Fitting a nanobody to the helices of an Hpt domain

A tyrosine sits on a helical face of the Hpt domain protein from Rosistilla, offering a binder both an aromatic ring to lean against and a hydroxyl for hydrogen bonding. This protein is our target, and the binder is a nanobody, mutated step by step. Every structure and binding outcome here comes from computation, not experiment.

Target sequence: MSELPKDDKPWIDRLGECTGNHHESMVAVAEGLVMELPDVSQRLRVAIAGGTPKEIERYGHTLKSCLKYVSSGDEVALAEEIERCGRESRVSDAVALYDQLQPTVQAWQDRVQQWLDRQ

Starting nanobody: DVQLVESGGGSVQAGGSLRLSCAASGKTDDILTMGWFRQAPGKEREGVAAGLVGGTSTYYADSVKGRFTVSLDNAENTVYLQMNSLKPEDTALYYCAASDLLIFFSLKPSLWAYWGQGTQVTVSS

Folding the sequences together gives this model.
Amino acid sequence: MSELPKDDKPWIDRLGECTGNHHESMVAVAEGLVMELPDVSQRLRVAIAGGTPKEIERYGHTLKSCLKYVSSGDEVALAEEIERCGRESRVSDAVALYDQLQPTVQAWQDRVQQWLDRQ
Amino acid sequence: DVQLVESGGGSVQAGGSLRLSCAASGKTDDILTMGWFRQAPGKEREGVAAGLVGGTSTYYADSVKGRFTVSLDNAENTVYLQMNSLKPEDTALYYCAASDLLIFFSLKPSLWAYWGQGTQVTVSS
């Protein structure tokens, strides 16, 4: 579940496409991702634990938007479903989805930080 | 396709407070960050503060940290700048800016796509 593809080219290409292929913009977005992913993930966890559907929707949406910079895969779909759980007030469904998604979010934080360290 | 309208500027004595507002309209669905820049006469435009739309992450220039607070109203696509403990050095034309990139902590003007026309803040000693 937390295992990312070994090849960096696909996600770096996607980040480039999402930022107009300007290295400066890619670095700026990557810095944002490293800062924002842990914060939005923590806020989402708190929202789920507290049973607050509007906050679940909000942070699910933000997490989805962040992940789309590096992926079009299953983690984006999971974040989208968490957002939907918030919109539809299905709080208990969001628990398992969050637990499933969180290791992958952490893996992306680490991968993007490693790339940033080489820039 | 995105319009930004600032309000709340004016004149105030040093030590005073002002609150700026900026409403975004048009094709705002893709906006991820909003922020504030300023330009004093004879100086380059500089970043002041920015925040993530739909989140709580914010960033401030060192010169305003602790005195200014940026906040966002996600439902209204509106960003606010609360300015406290104002100094004469804060006198400037203040611009609202927005971006469809996750760049809220990058206060480089060239990375921001949309700009308002500005609102004047004047701080007298």

Numbering runs sequentially along each chain, with no antibody scheme. The target's tyrosine is Tyr69, and at the start it meets Leu32 from the nanobody's first binding loop, CDR1, along with Asp100 and Leu102 from CDR3. CDR2 faces target Glu36, Arg43 and Thr62, while CDR3 extends along the target from Thr19 to Met35. Each mutation is made in the best design so far, called the parent, and compared with it.

What does G54L do in CDR2? Prediction: it is tolerated, with no clear gain, and the parent stays. The backbone hydrogen bond to target Thr62 survives, and the leucine adds contact with target His61. There appears to be room for a side chain here, but little reward for this one.

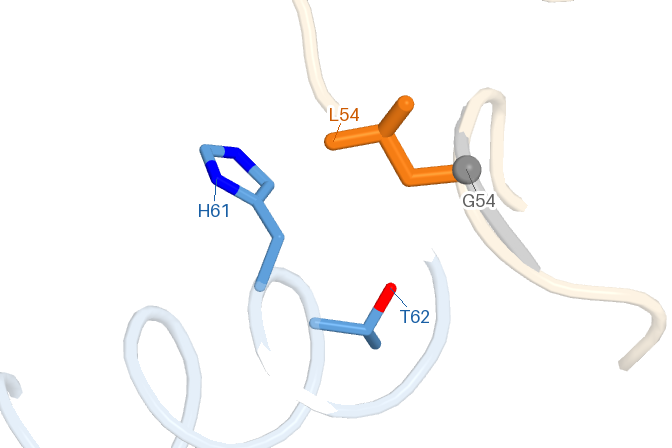
G54L beside target His61 and Thr62, with the old side chain in gray, the new one in orange and target residues in blue. Dashes in these pictures mark polar contacts in a single prediction; the text counts only contacts that most of the models share.

How does L101F fare in CDR3? Prediction: it weakens binding and is dropped. Leu101 rests against target Thr19, whereas the phenylalanine variant cannot be placed reliably on the target. A rigid aromatic ring may fit this spot poorly, though there are no dependable new contacts to confirm that.

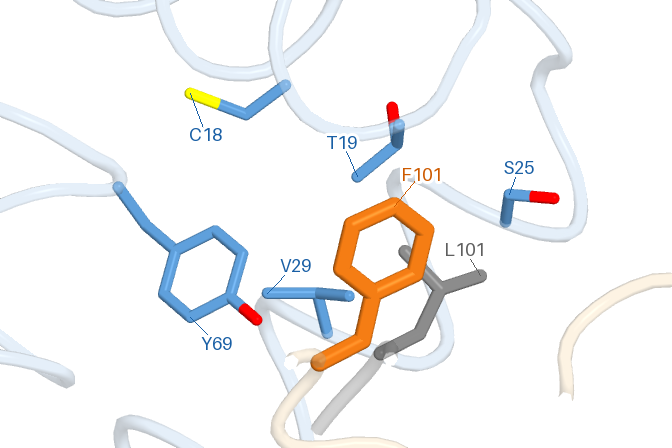
L101F among target Cys18, Thr19, Ser25, Val29 and Tyr69.

What about adding a methyl group to CDR2 with G55A? Prediction: affinity decreases, so glycine stays. Gly55 only grazes target Thr62, yet with alanine the binding arrangement becomes uncertain. Glycine allows backbone shapes and close approaches that other residues resist, and the loop may depend on that freedom.

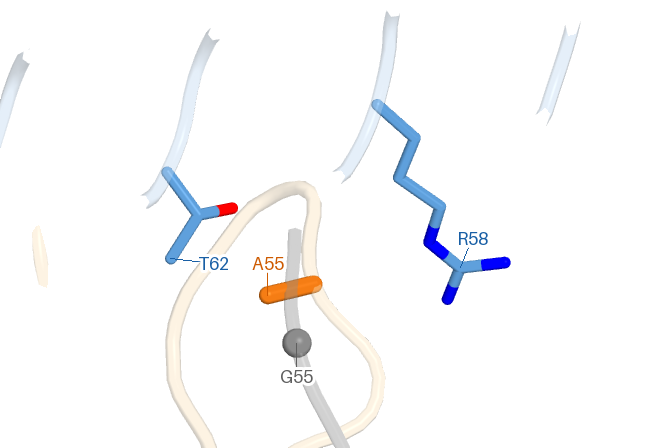
G55A near target Arg58 and Thr62.

What happens when K108R exchanges one positive residue for another in CDR3? Prediction: affinity is essentially unchanged, and the parent keeps lysine. Either side chain lies against target Glu24 and forms a salt bridge with it, suggesting that the shared charge matters more than the group that carries it.

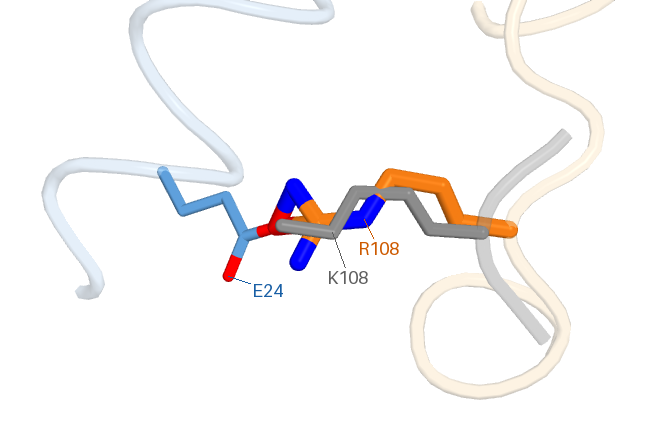
K108R next to target Glu24.

How does leucine's isomer perform in L101I? Prediction: the mutation is damaging and is set aside. The parent's leucine touches target Thr19, but the isoleucine variant has no trustworthy placement. These side chains are equal in size, so the likely issue is shape: isoleucine branches closer to the backbone.

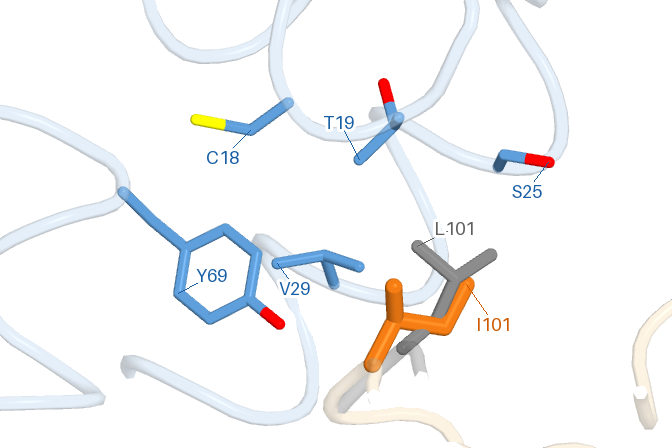
L101I among target Cys18, Thr19, Ser25, Val29 and Tyr69.

What comes of putting an amide into CDR1 with L32Q? Prediction: affinity increases greatly, and this design becomes the parent. Leu32 offers target Tyr69 only nonpolar contact. Gln32 still lies against the tyrosine and also hydrogen bonds to it, which probably makes it a better match for a residue that is part hydrophobic and part polar.

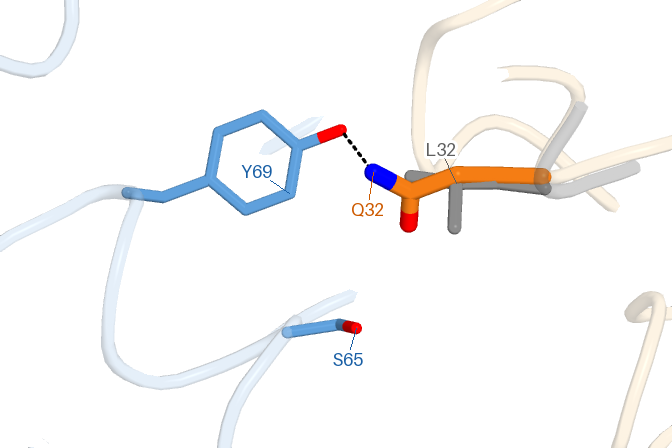
L32Q beside target Ser65 and Tyr69.

What does shortening a CDR3 side chain with L101V do? Prediction: it weakens binding severely, and leucine is retained. In this parent, Leu101 reaches target Thr19 and Val29, while the valine variant settles into no convincing arrangement. Taken with phenylalanine and isoleucine, this suggests that hydrophobicity alone is insufficient and that leucine's reach and branching both matter.

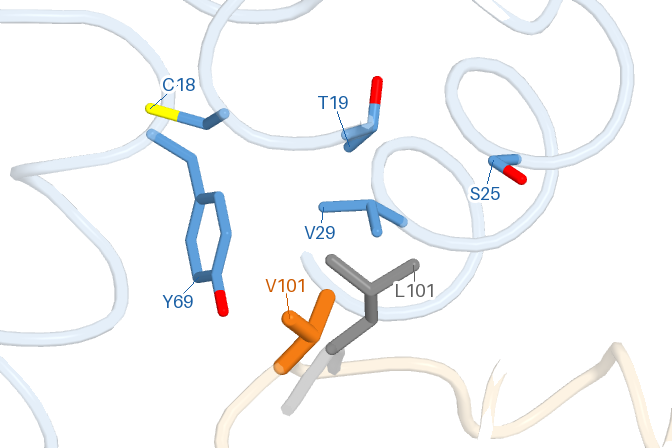
L101V among target Cys18, Thr19, Ser25, Val29 and Tyr69.

How does CDR2 respond to L52S? Prediction: the mutation is highly advantageous and joins L32Q in the parent. Leu52 presses a hydrocarbon side chain against the acidic target Glu36, whereas Ser52 gives it a hydrogen bond.

Other contacts shift too. Binder Thr56 gains a hydrogen bond to target Asp39, binder Phe104 meets target Gly32 and Met35, and binder Phe105 leaves that glycine. The benefit plausibly combines a better partner for the carboxylate with a resettling of nearby loops.

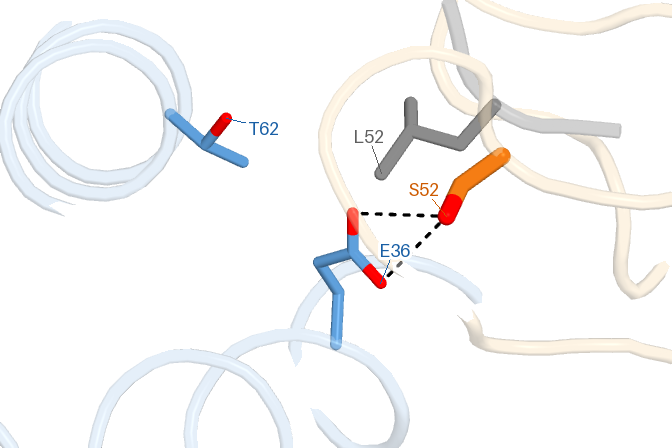
L52S near target Glu36 and Thr62.

What follows when F104I replaces a CDR3 ring with a branched chain? Prediction: the change is tolerated but brings no advantage, so it is not kept. Phe104 covers target Gly32, Met35 and Glu36, while isoleucine merely brushes Glu36. The contacts do not explain why giving up that packing costs so little.

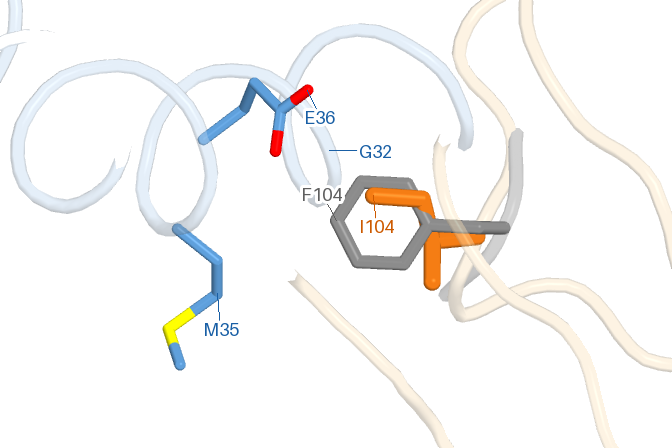
F104I facing target Gly32, Met35 and Glu36.

And L111V, farther along CDR3? Prediction: affinity decreases, leaving the parent as it is. Both leucine and valine touch target Glu24, and in the variant binder Ser110 even gains a hydrogen bond to that glutamate. Nothing in these contacts accounts for the decline.

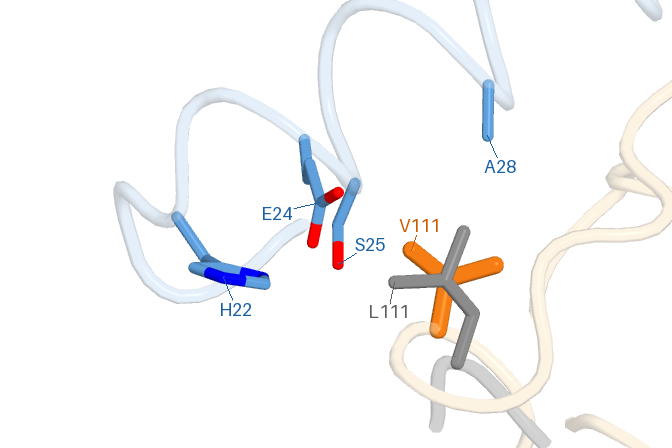
L111V near target His22, Glu24, Ser25 and Ala28.

What is the effect of trading a CDR3 ring for a methyl group with F105A? Prediction: it strengthens binding and is carried forward. Phe105 lies against target Glu31 and Met35, and alanine keeps only the Glu31 contact. However, the binder's Tyr59 now meets target Met35, and its Ile103 reaches target Val29. Removing bulk may let these other side chains sit closer.

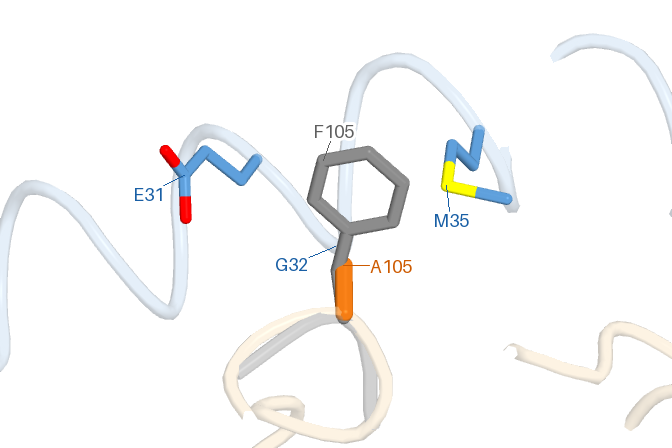
F105A beside target Glu31, Gly32 and Met35.

How does a larger CDR3 side chain fare with I103W? Prediction: it is very damaging, and isoleucine stays. Tryptophan touches target Ala28 and Val29, just as isoleucine does. Elsewhere, binder Leu101 trades target Thr19 for Tyr69, and binder Leu111 loses target Glu24. The bulky indole seems to keep its own contacts at the expense of the surrounding loop.

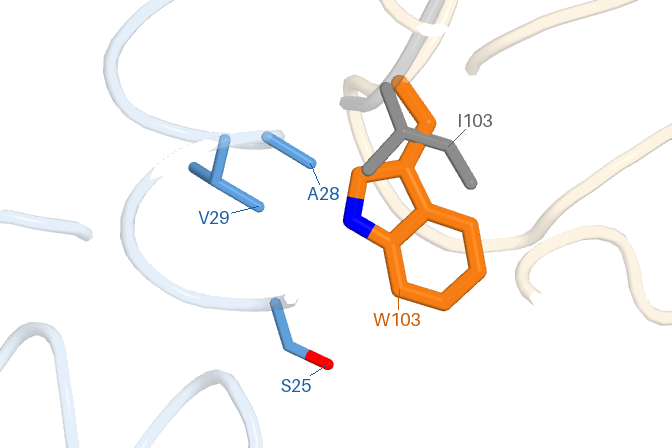
I103W facing target Ser25, Ala28 and Val29.

What happens with an aromatic residue in CDR2, as in G55Y? Prediction: binding weakens, so the mutation is discarded. In the current parent, the Gly55 backbone hydrogen bonds to target Glu36 and Arg58. Tyrosine replaces those bonds with packing against Arg58. Binder Thr56 also loses hydrogen bonds to target Asp39 and Arg43, although binder Ser57 picks one up with Asp39. As with alanine, a side chain here probably disturbs the loop's fit.

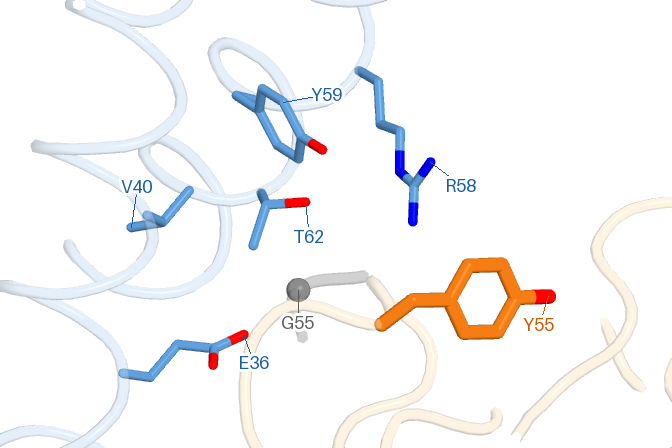
G55Y among target Glu36, Val40, Arg58, Tyr59 and Thr62.

What does the added hydroxyl of F104Y do? Prediction: affinity decreases, and phenylalanine remains. Tyr104 keeps contact with target Met35 and Glu36 and hydrogen bonds to that glutamate's side chain and backbone, while binder Ser57 gains a bond to target Asp39. But the ring leaves target Gly32, and binder Gln32 no longer nestles against target Tyr69. The new bonds may not repay the lost packing and the cost of taking polar groups out of water.

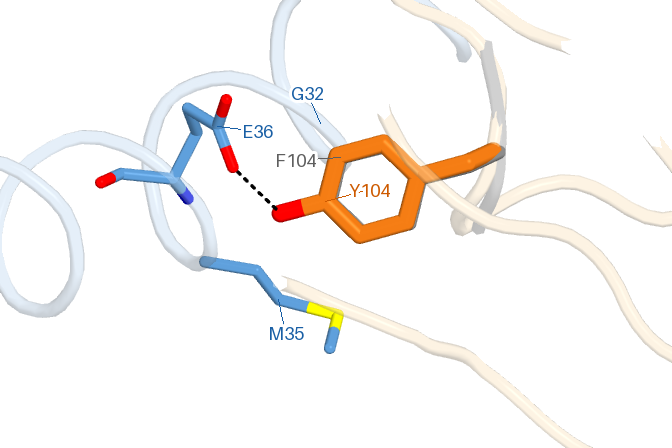
F104Y facing target Gly32, Met35 and Glu36.

How does CDR3 take S106G? Prediction: affinity decreases sharply, and the parent is unchanged. Ser106 sits against target Ala28, and with glycine the nanobody's position on the target is uncertain. Losing that contact, making the loop more flexible, or both could be responsible.

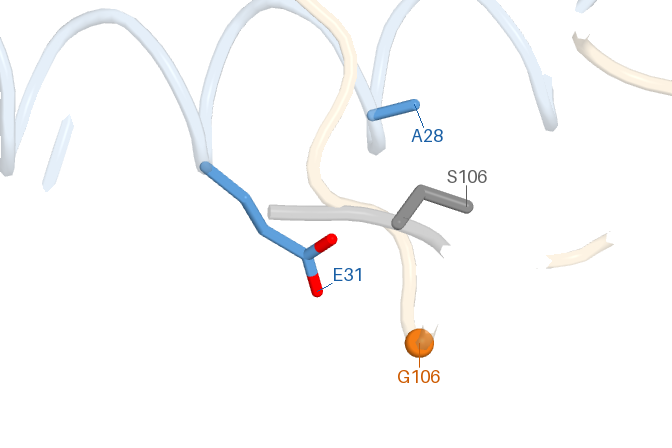
S106G laid onto the parent's pose, near target Ala28 and Glu31.

What about returning to binder position 52 with S52F? Prediction: the mutation is damaging, so serine is kept. Phenylalanine spreads across target Glu36, Thr62 and Cys66 but gives up serine's hydrogen bond to Glu36. Backbone bonds also disappear, from binder Gly54 to target Arg58 and from binder Gly55 to target Glu36 and Arg58. Together with the earlier leucine, this suggests that large hydrophobic groups suit the spot less well than a small polar one.

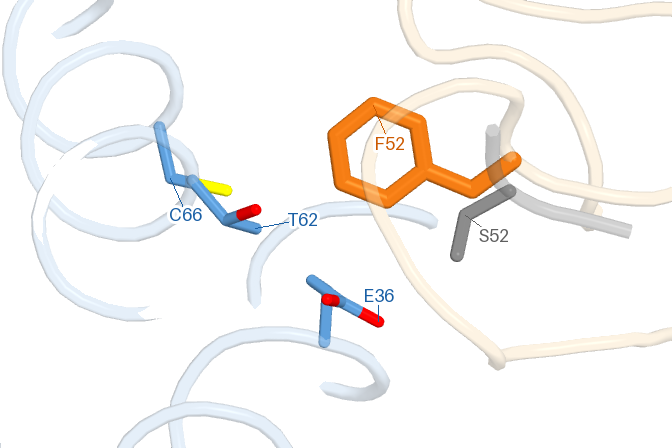
S52F beside target Glu36, Thr62 and Cys66.

What does T56A change in CDR2? Prediction: binding stays about level, and the parent retains threonine. Thr56 hydrogen bonds to target Asp39 and Arg43, while alanine keeps only the packing against Arg43. Binder Gly55 also loses its backbone bond to target Glu36. A new hydrogen bond from binder Ser57 to target Asp39 may offer some compensation.

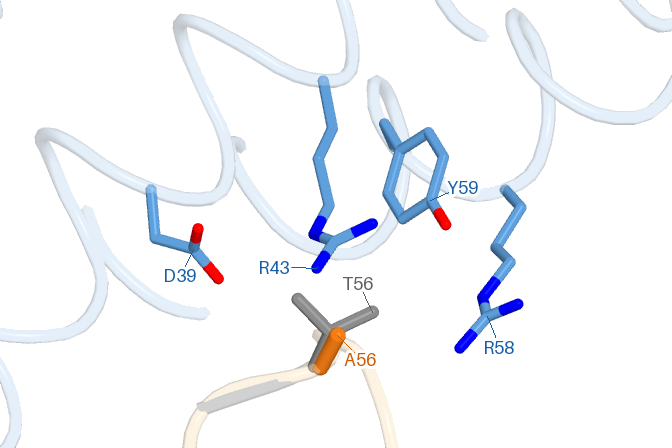
T56A among target Asp39, Arg43, Arg58 and Tyr59.

How does a polar CDR3 residue fare with L102T? Prediction: it weakens binding greatly and is not adopted. Leu102 lies among target Gly32, Leu33, Glu36 and Tyr69, with its backbone hydrogen bonded to the tyrosine. The threonine variant yields no reliable complex, perhaps because a shorter, more polar side chain cannot fill this largely nonpolar space.

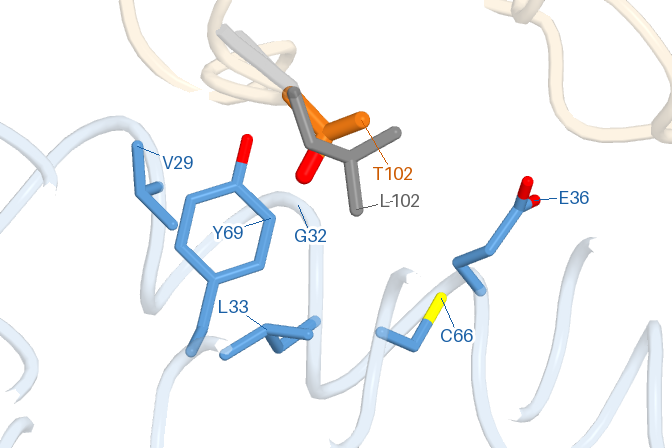
L102T laid onto the parent's pose, among target Val29, Gly32, Leu33, Glu36, Cys66 and Tyr69.

The best design overall is L32Q/L52S/F105A. It is predicted to bind far better than the starting nanobody, and its interface is modelled with confidence.

Final sequence: DVQLVESGGGSVQAGGSLRLSCAASGKTDDIQTMGWFRQAPGKEREGVAAGSVGGTSTYYADSVKGRFTVSLDNAENTVYLQMNSLKPEDTALYYCAASDLLIFASLKPSLWAYWGQGTQVTVSS

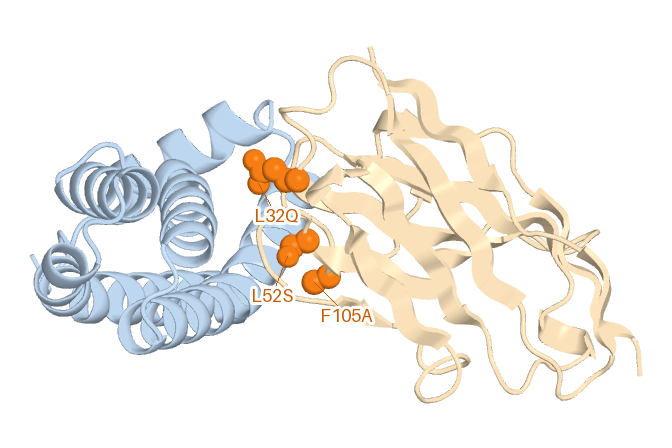
The whole final complex, with the target in pale blue, the binder in pale orange and the side chains of L32Q/L52S/F105A as orange spheres.

For this target, the predictions favor a closely fitted hydrophobic CDR3 flanked by polar partners. The binder's Leu101 belongs against target Thr19 and Val29, its Leu102 against target Leu33 and Tyr69, and its Ile103 against target Ala28 and Val29. Farther along that loop, alanine is preferred to phenylalanine at 105, serine to glycine at 106 and leucine to valine at 111. Binder position 104 accepts phenylalanine or isoleucine, and 108 pairs with target Glu24 as either lysine or arginine.

The largest predicted gains come from giving polar target groups a hydrogen bond: glutamine at binder position 32 for target Tyr69, and serine at binder position 52 for target Glu36. CDR2 also engages the target through its backbone, with glycine favored at 55 and more latitude at 54 and 56.

The changes to avoid in the binder, according to these predictions, are bulky hydrophobic residues at 52, a side chain at 55, reshaping Leu101, a short polar residue at 102, tryptophan at 103 and tyrosine at 104. A new contact seems worth having only when the neighboring loops can keep their fit.